Side-chain preferences of a minibinder against a carboxypeptidase inhibitor

The target, a carboxypeptidase inhibitor from Obtectomera, had the sequence: MCSKNIVIVLCFIGLVKAYDDFKIIDSIQQEEPCTSRGGLCTIAADCPKDHLVEERGLCPSQRSRGVECCYGLSVKETRCEKRGGMCLPGKKPCGDVILFKEATDCPKDTKCCILVH

The starting design, a helical minibinder of 66 residues, had the sequence: MRERIIRRIVEIARKHFGESKELEYYLSKMSNEQLRRYLRSLQNALVDKGARKEEESVIEFLRILQ

In silico complex, binder last:
Amino acid sequence: MCSKNIVIVLCFIGLVKAYDDFKIIDSIQQEEPCTSRGGLCTIAADCPKDHLVEERGLCPSQRSRGVECCYGLSVKETRCEKRGGMCLPGKKPCGDVILFKEATDCPKDTKCCILVH
Amino acid sequence: MRERIIRRIVEIARKHFGESKELEYYLSKMSNEQLRRYLRSLQNALVDKGARKEEESVIEFLRILQ
């Protein structure tokens, strides 16, 4: 008899993984070579495609962690507030491109809107 | 200088994502840190649209506001 516990455990593991991702993101210190370029020190593997600053080593004290300079936001950053959004009532218009569906920090019956319409 | 950047952001967003009467007000209430977070999300969206000139503008705004 197959148990539903596997599905429940997988959902719980996903929530714990997201929390661990936020701890990693928050542990990354911003370094002036990168910030003076307008970038954000980010784990290179998590920087969105084509957002990595071409010059490497702009986060020199954190290279051993795989940190480089990124013009965008980590793909693992799912907190609406950290992405510059606002949690708005679910009925308020937000447009598809500015709705951040992956947000994990908005209260029930709200949604994360970036670029309020 | 900040007000001019905000107006240019509104123009970029209006061109690519549509009219928003509330955007300038919300941006004007943001701290510089919040505004930088917003700009990085805007950058992500502009890259997806292939809007290279606007991408370069957003990077410049981030340099000014850092």
């Amino acid at each position: 008899m197959c148990s539903k516990n596997i599905v429940i455990v997988l959902c719980f593991i996903g929530l714990v993984k997201a929390y661990d991702d936020f701890k990693i993101i928050d542990s990354i210190q911003q370094e002036e070579p990168c910030t003076s370029r307008g970038g954000l020190c980010t784990i290179a593997a998590d920087c969105p495609k084509d957002h990595l600053v071409e010059e490497r080593g702009l986060c020199p004290s954190q290279r051993s962690r795989g940190v480089e300079c990124c013009y965008g936001l980590s793909v693992k950053e799912t907190r609406c507030e950290k992405r510059g959004g606002m949690c708005l009532p679910g009925k308020k218009p937000c447009g598809d491109v500015i709705l951040f569906k992956e947000a994990t920090d908005c209260p029930k019956d709200t949604k994360c809107c970036i670029l309020v319409h | 200088m900040r007000e001019r950047i905000i107006r240019r952001i509104v123009e970029i967003a209006r061109k690519h994502f549509g009219e928003s009467k509330e955007l300038e007000y919300y941006l004007s209430k943001m701290s510089n840190e919040q505004l930088r977070r917003y700009l990085r999300s805007l950058q992500n969206a502009l890259v997806d649209k292939g809007a290279r000139k606007e991408e370069e503008s957003v990077i410049e705004f981030l340099r000014i506001l850092q």

Binder helix 3 lay across the middle of the site, meeting target residues G38 to L40, H51, L73, E81 to R83, I114 and L115. Helices 1 and 2 and their connecting loop covered target M86, K92, V97 and L115 to H117, while helix 4 rested against target T35, R37, G38 and Y71. All structures and binding outcomes described here came from computation, not experiment. Each mutant was made from, and compared with, the best design up to that point, termed the template.

With Q34H+R37N included, the binder was predicted to outbind the starting design. Binder Q34 had only grazed target G84, whereas H34 rested against it and hydrogen-bonded to the G85 backbone. Binder R37 had formed a salt bridge with target E81 but lay near the like charge of K82; N37 gave up the bridge, bonded to the K82 backbone and touched R83. Binder R40 lost its bonds to target G38 and G39. The new backbone bonds and reduced repulsion may have outweighed these losses, although neither mutation was tested alone. This mutant became the template.

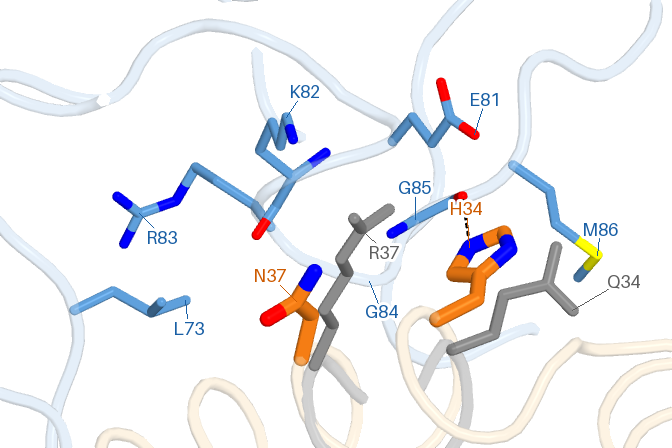
Q34H+R37N beside target E81 to M86, with old side chains in gray, new ones in orange and target residues in blue. In every panel, a dashed line is a polar contact in that particular model; only those that persist from model to model count as bonds in the text.

The predicted affinity conferred by R40E+Q66M trailed that of the template. Binder E40 kept the arginine's contacts with target L40 and L73 and added a hydrogen bond to the G72 backbone. M66 stayed against target T35 but lost the glutamine's bond to the S36 backbone. Either that loss or the charge reversal could have been responsible.

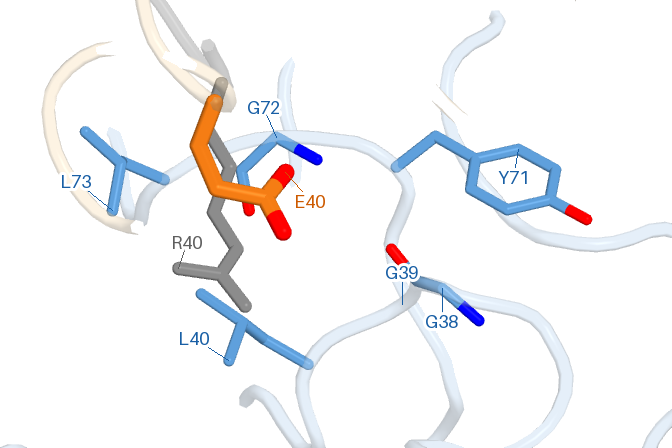
R40E among target G38 to L40 and Y71 to L73.

With N37P+Q66N introduced, the computed affinity held about steady, and the template was retained. Proline, which has no hydrogen-bond donor, lost the bond to the target K82 backbone but lay against K82, R83 and G84. The shorter N66 touched target T35 without bonding to S36. New bonds from binder H34 and R40 to the backbone of target G84, G38 and G39 may have compensated.

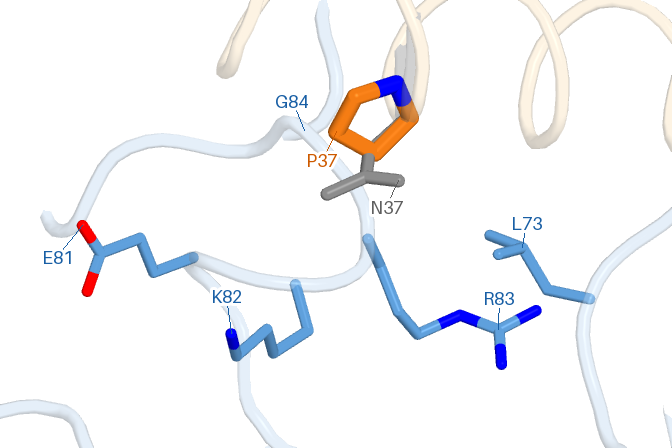
N37P beside target L73 and E81 to G84.

A binder carrying S41T was expected to underperform the template. Both serine and threonine at this helix 3 position hydrogen-bonded to the target R83 backbone and touched I114, so the contacts did not explain the result. The added methyl group may have fitted poorly, or its branching may have suited the helix less well.

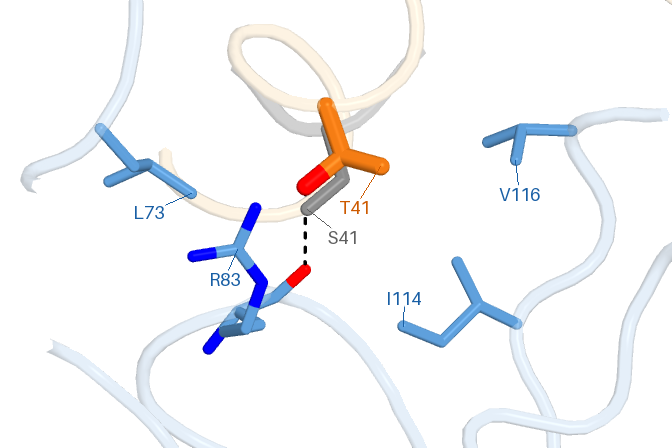
S41T with target L73, R83, I114 and V116.

The modelled affinity of L62Q+R63Y, in helix 4, fell short of the template's. Q62 made only marginal contact with target G38, which leucine had covered. Y63 lay against target S36, giving up the arginine's contact and backbone bond with target R37. Some contacts appeared elsewhere, but binder N37 lost its bond to target K82, and binder Y38 and S41 left target I114, suggesting a disturbance that reached helix 3.

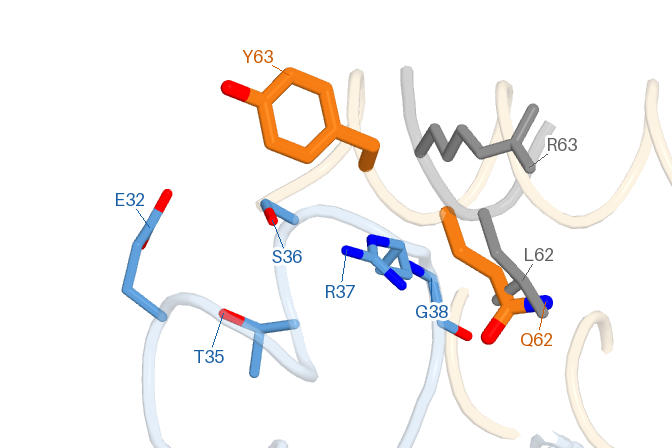
L62Q+R63Y near target E32 and T35 to G38.

On introduction of E33R+L62I, the predicted affinity fell. Binder E33, in helix 3, had formed a salt bridge with target K82, whereas R33 found no stable partner. I62 touched target G38 as leucine had, while binder Y38 and S41 lost contact with target I114. Reversing a charge beside a lysine was a plausible cause, though it was not separated from L62I.

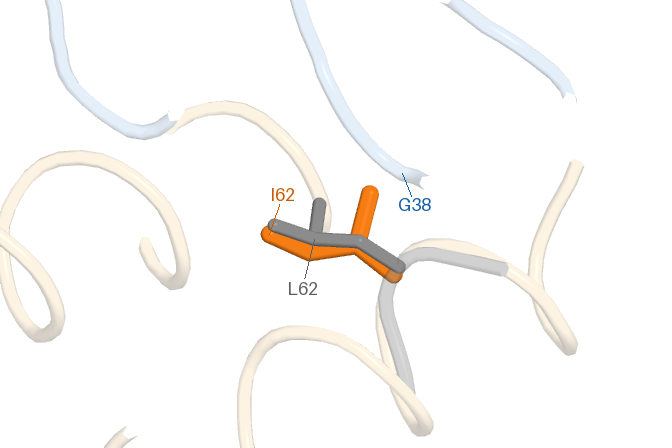
L62I beside target G38.

With E22K+Q66H included, the binder was predicted to track the template closely, and the mutations were not kept. K22, in helix 2, lost the glutamate's salt bridge with target K92 and made no lasting contact. H66 touched target T35 and S36 without the glutamine's backbone bond. The bridge therefore seemed dispensable, unless the histidine offset its loss.

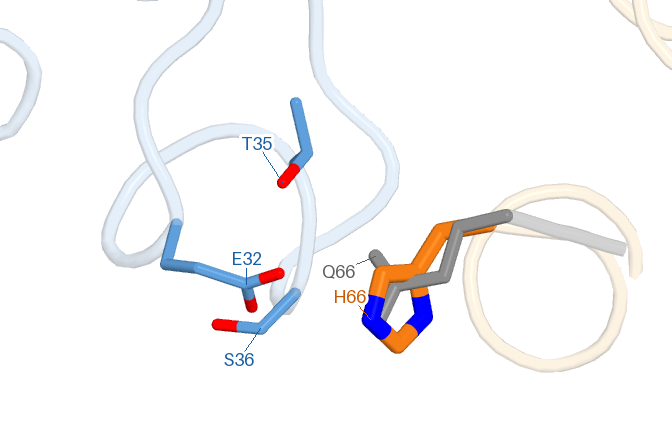
Q66H near target E32, T35 and S36.

The computed affinity conferred by R40M was below that of the template. Methionine retained the contacts with target L40 and L73 and added G39 and G72. Elsewhere, binder Y26 and Q43 gained contact with target L88 and Y71, respectively, while S41 lost target I114. Taken with the R40E mutant, this suggested that the arginine's charge or polar tip mattered more than broader contact.

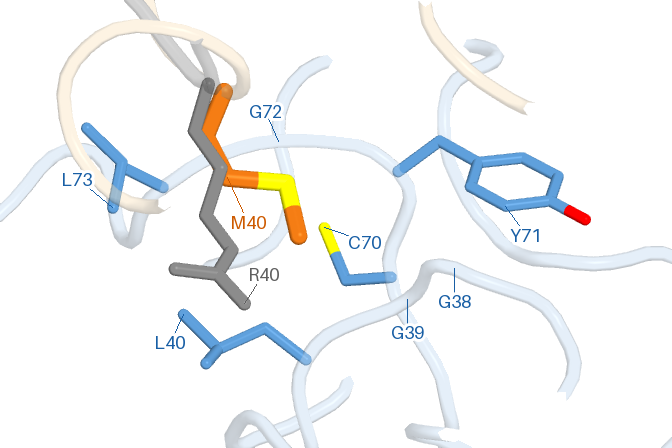
R40M among target G38 to L40 and C70 to L73.

With Y38F+R63K introduced, the predicted affinity rose, and this mutant became the template. F38, in helix 3, kept the tyrosine's contacts with target G84 and I114 but not L115. K63 still lay against target R37, although it no longer bonded to the backbone. These losses did not account for the gain; possibly the tyrosine hydroxyl had been costly to bury against a largely nonpolar patch.

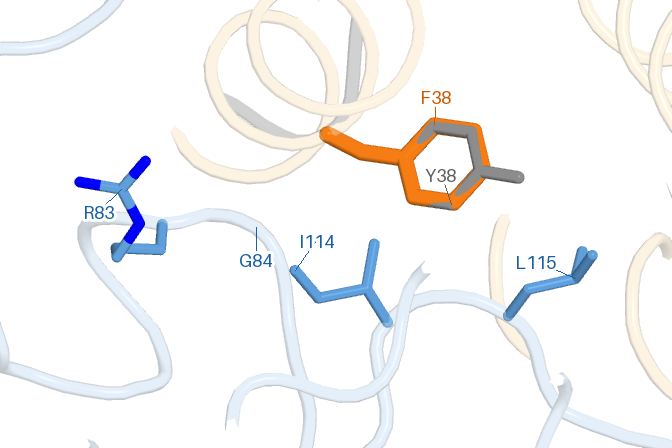
Y38F with target R83, G84, I114 and L115.

A binder containing F17Q+L42F was expected to bind less well than the template. F17, in helix 1, had rested on the hydrophobic target residues V97, I98 and L115. Q17 instead bonded to the L115 and H117 backbones and touched V116 and H117. Binder L42 had skimmed target I98, whereas F42 met V116. Neighbouring contacts were rearranged, with binder E22 losing target K92 and F38 exchanging target I114 for V116. The new polar bonds apparently did not repay the combined disruption.

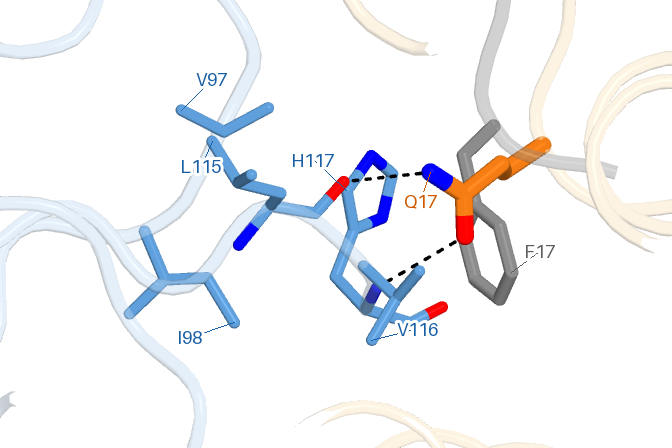
F17Q near target V97, I98 and L115 to H117.

The predicted affinity conferred by S41A trailed the template's by a wide margin. Without the hydroxyl, the bond to the target R83 backbone disappeared, as did the contact with I114. The binder shifted on the target, N37 losing its bond to target K82 and F38 its contact with I114. So large an effect from so small a change suggested that the serine held helix 3 in register.

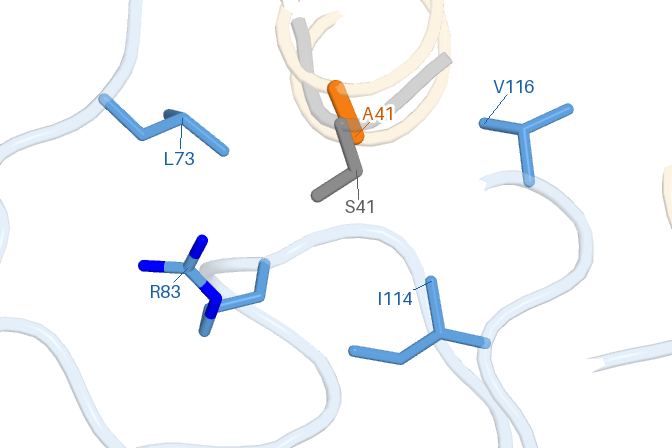
S41A with target L73, R83, I114 and V116.

Once K63P was introduced, the modelled affinity dropped. The lysine had lain along target R37, whereas proline only brushed T35, S36 and G38. The loss of a long side chain probably contributed, and proline may also have distorted the end of helix 4.

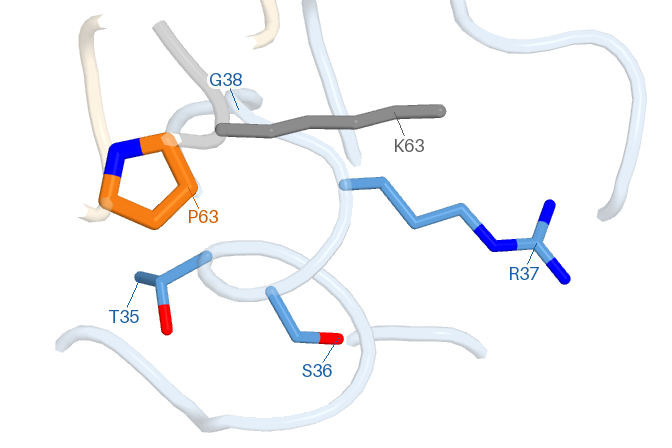
K63P beside target T35 to G38.

With H34D included, the binder was predicted to underperform the template. Histidine had contacted target E81 and G84 and bonded to the G85 backbone; aspartate lost the bond and scarcely reached E81 or G84. The salt bridge from binder E33 to target K82 and the contact of F38 with target G84 also vanished. A short, acidic side chain seemed ill suited to a position facing a glutamate.

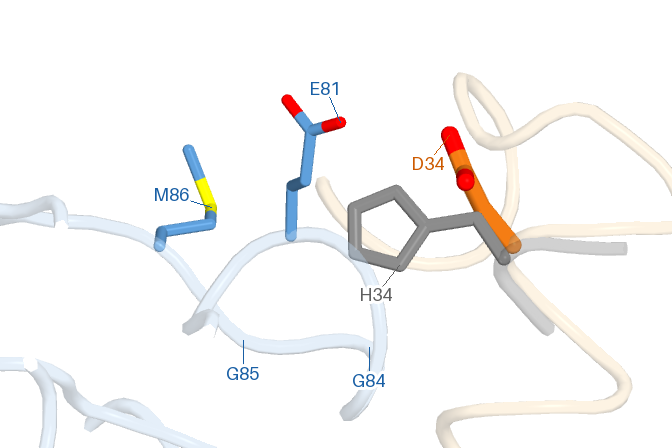
H34D near target E81, G84, G85 and M86.

The computed affinity conferred by F38Y lagged behind that of the template. Tyrosine kept the contact with target G84 but touched L115 in place of I114. Because binder K63 remained, this reversion isolated position 38 and indicated that phenylalanine was preferred in its own right, consistent with a penalty for the hydroxyl.

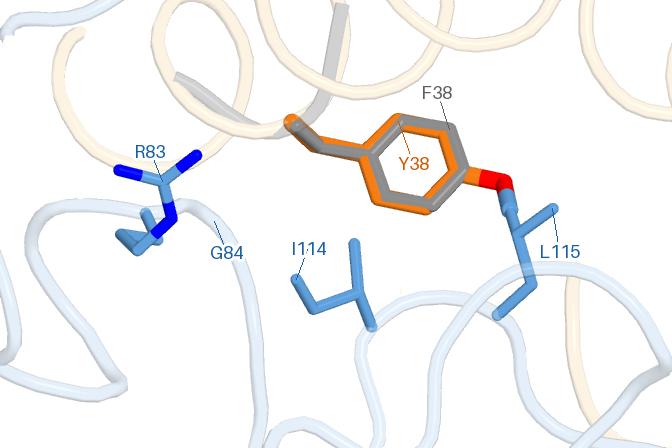
F38Y with target R83, G84, I114 and L115.

With F17M+L62F introduced, the predicted affinity fell sharply. M17 retained target L115 but lost V97 and I98, while F62 remained on target G38. Binder K63 and Q66 lost target R37 and T35, respectively, and N37 lost its bond to target K82. The bulkier F62 may have lifted helix 4 while M17 left the hydrophobic patch less covered, but their shares could not be separated.

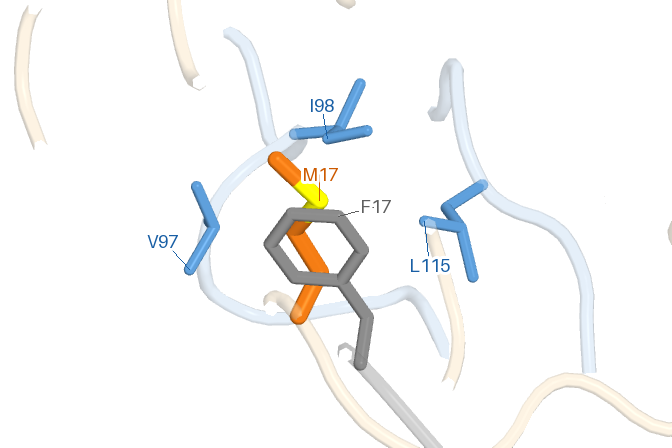
F17M beside target V97, I98 and L115.

A binder bearing E19D+F38M was expected to be weaker than the template. Loop position 19 made only glancing contact with target H117, whichever acid it held. M38, like tyrosine, touched target G84 and L115 but not I114. Binder H34 and R40 gained backbone bonds to target G84 and G38, which left the missing I114 contact as a likely, though unisolated, explanation.

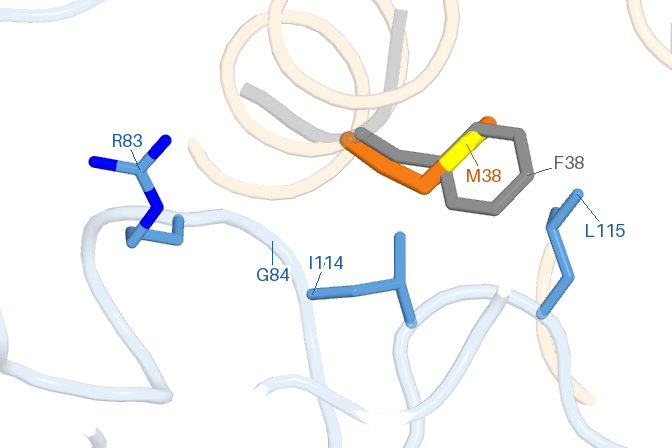
F38M with target R83, G84, I114 and L115.

The modelled affinity conferred by A13V+A45D was lower than the template's. Binder A13, in helix 1, had lightly touched target L115, and A45, in helix 3, had sat against target I98; neither replacement kept a steady contact. Binder N37 gained a bond to the target E81 backbone, but S41 lost target I114. A charge facing isoleucine, or the extra bulk of valine, could have been unfavourable.

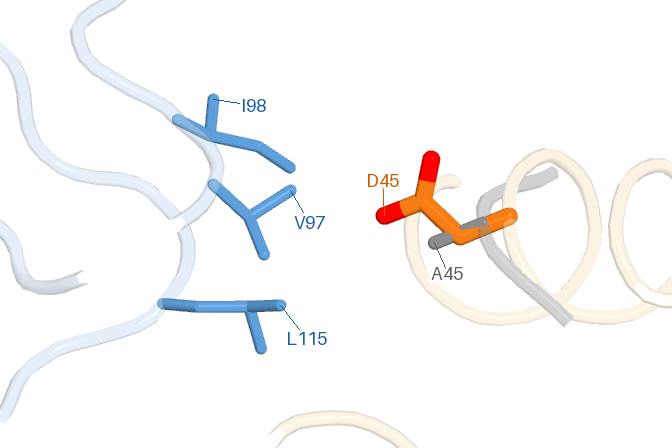
A45D near target V97, I98 and L115.

With N44E introduced, the predicted affinity increased, and the mutation was kept. The asparagine, in helix 3, had touched and hydrogen-bonded to target H51. Glutamate gave up that bond but kept the contact, reached target G72, bonded to the L73 backbone and formed a salt bridge with R83. Binder Y26 and F38 also gained target L88 and L115, respectively. The added length and negative charge appeared to suit this part of the site.

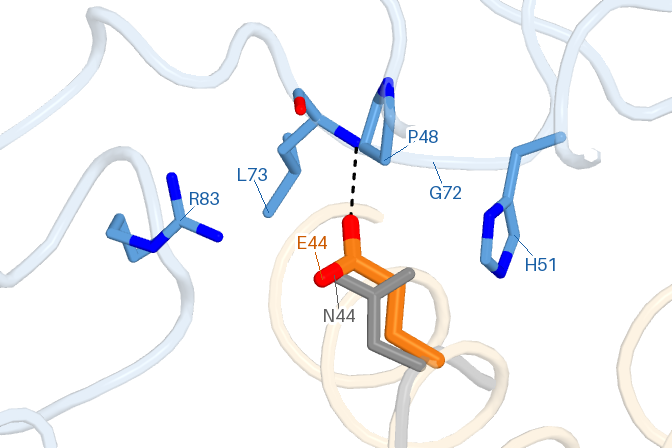
N44E among target P48, H51, G72, L73 and R83.

The best design overall carried Q34H+R37N+Y38F+N44E+R63K and was predicted to bind far better than the starting design, through a confidently modelled interface. Its sequence was: MRERIIRRIVEIARKHFGESKELEYYLSKMSNEHLRNFLRSLQEALVDKGARKEEESVIEFLKILQ

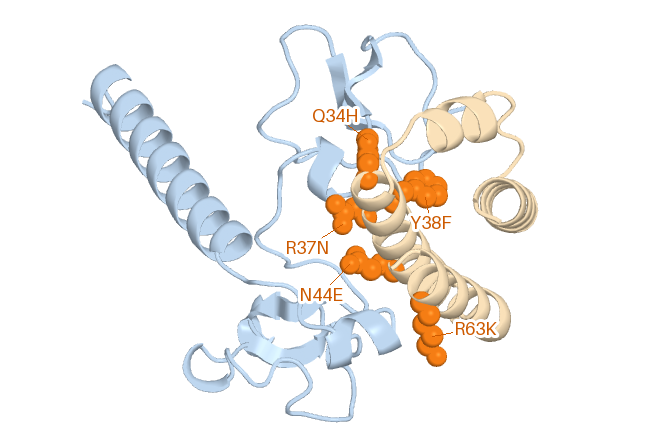
The final complex, with the target in pale blue, the binder in pale orange and the side chains that differ from the start as orange spheres.

The predictions favoured an interface carried by binder helix 3, with polar side chains engaging the target backbone. They called for serine at 41 facing target R83, histidine at 34 facing G85, and glutamate at 44 linking the L73 backbone to the charge of R83. Asparagine at 37 bonded to target K82, although proline was tolerated there in a double mutant. Phenylalanine was preferred at 38, against target G84 and I114, and arginine at 40, against target L40 and L73.

Elsewhere, lysine at binder position 63 was favoured over proline beside target R37. Evidence from double mutants, and therefore less certain, supported keeping binder F17 and A45 near the hydrophobic target patch of V97, I98 and L115, binder E33 opposite target K82, and binder L62 over target G38; positions 22 and 66 appeared more permissive. The predictions argued against alanine or threonine at 41, an acid at 34, tyrosine at 38 and loss of the arginine at 40, and more tentatively against a positive charge at 33 or a negative one at 45. Additional contacts alone were not a dependable sign of stronger predicted binding.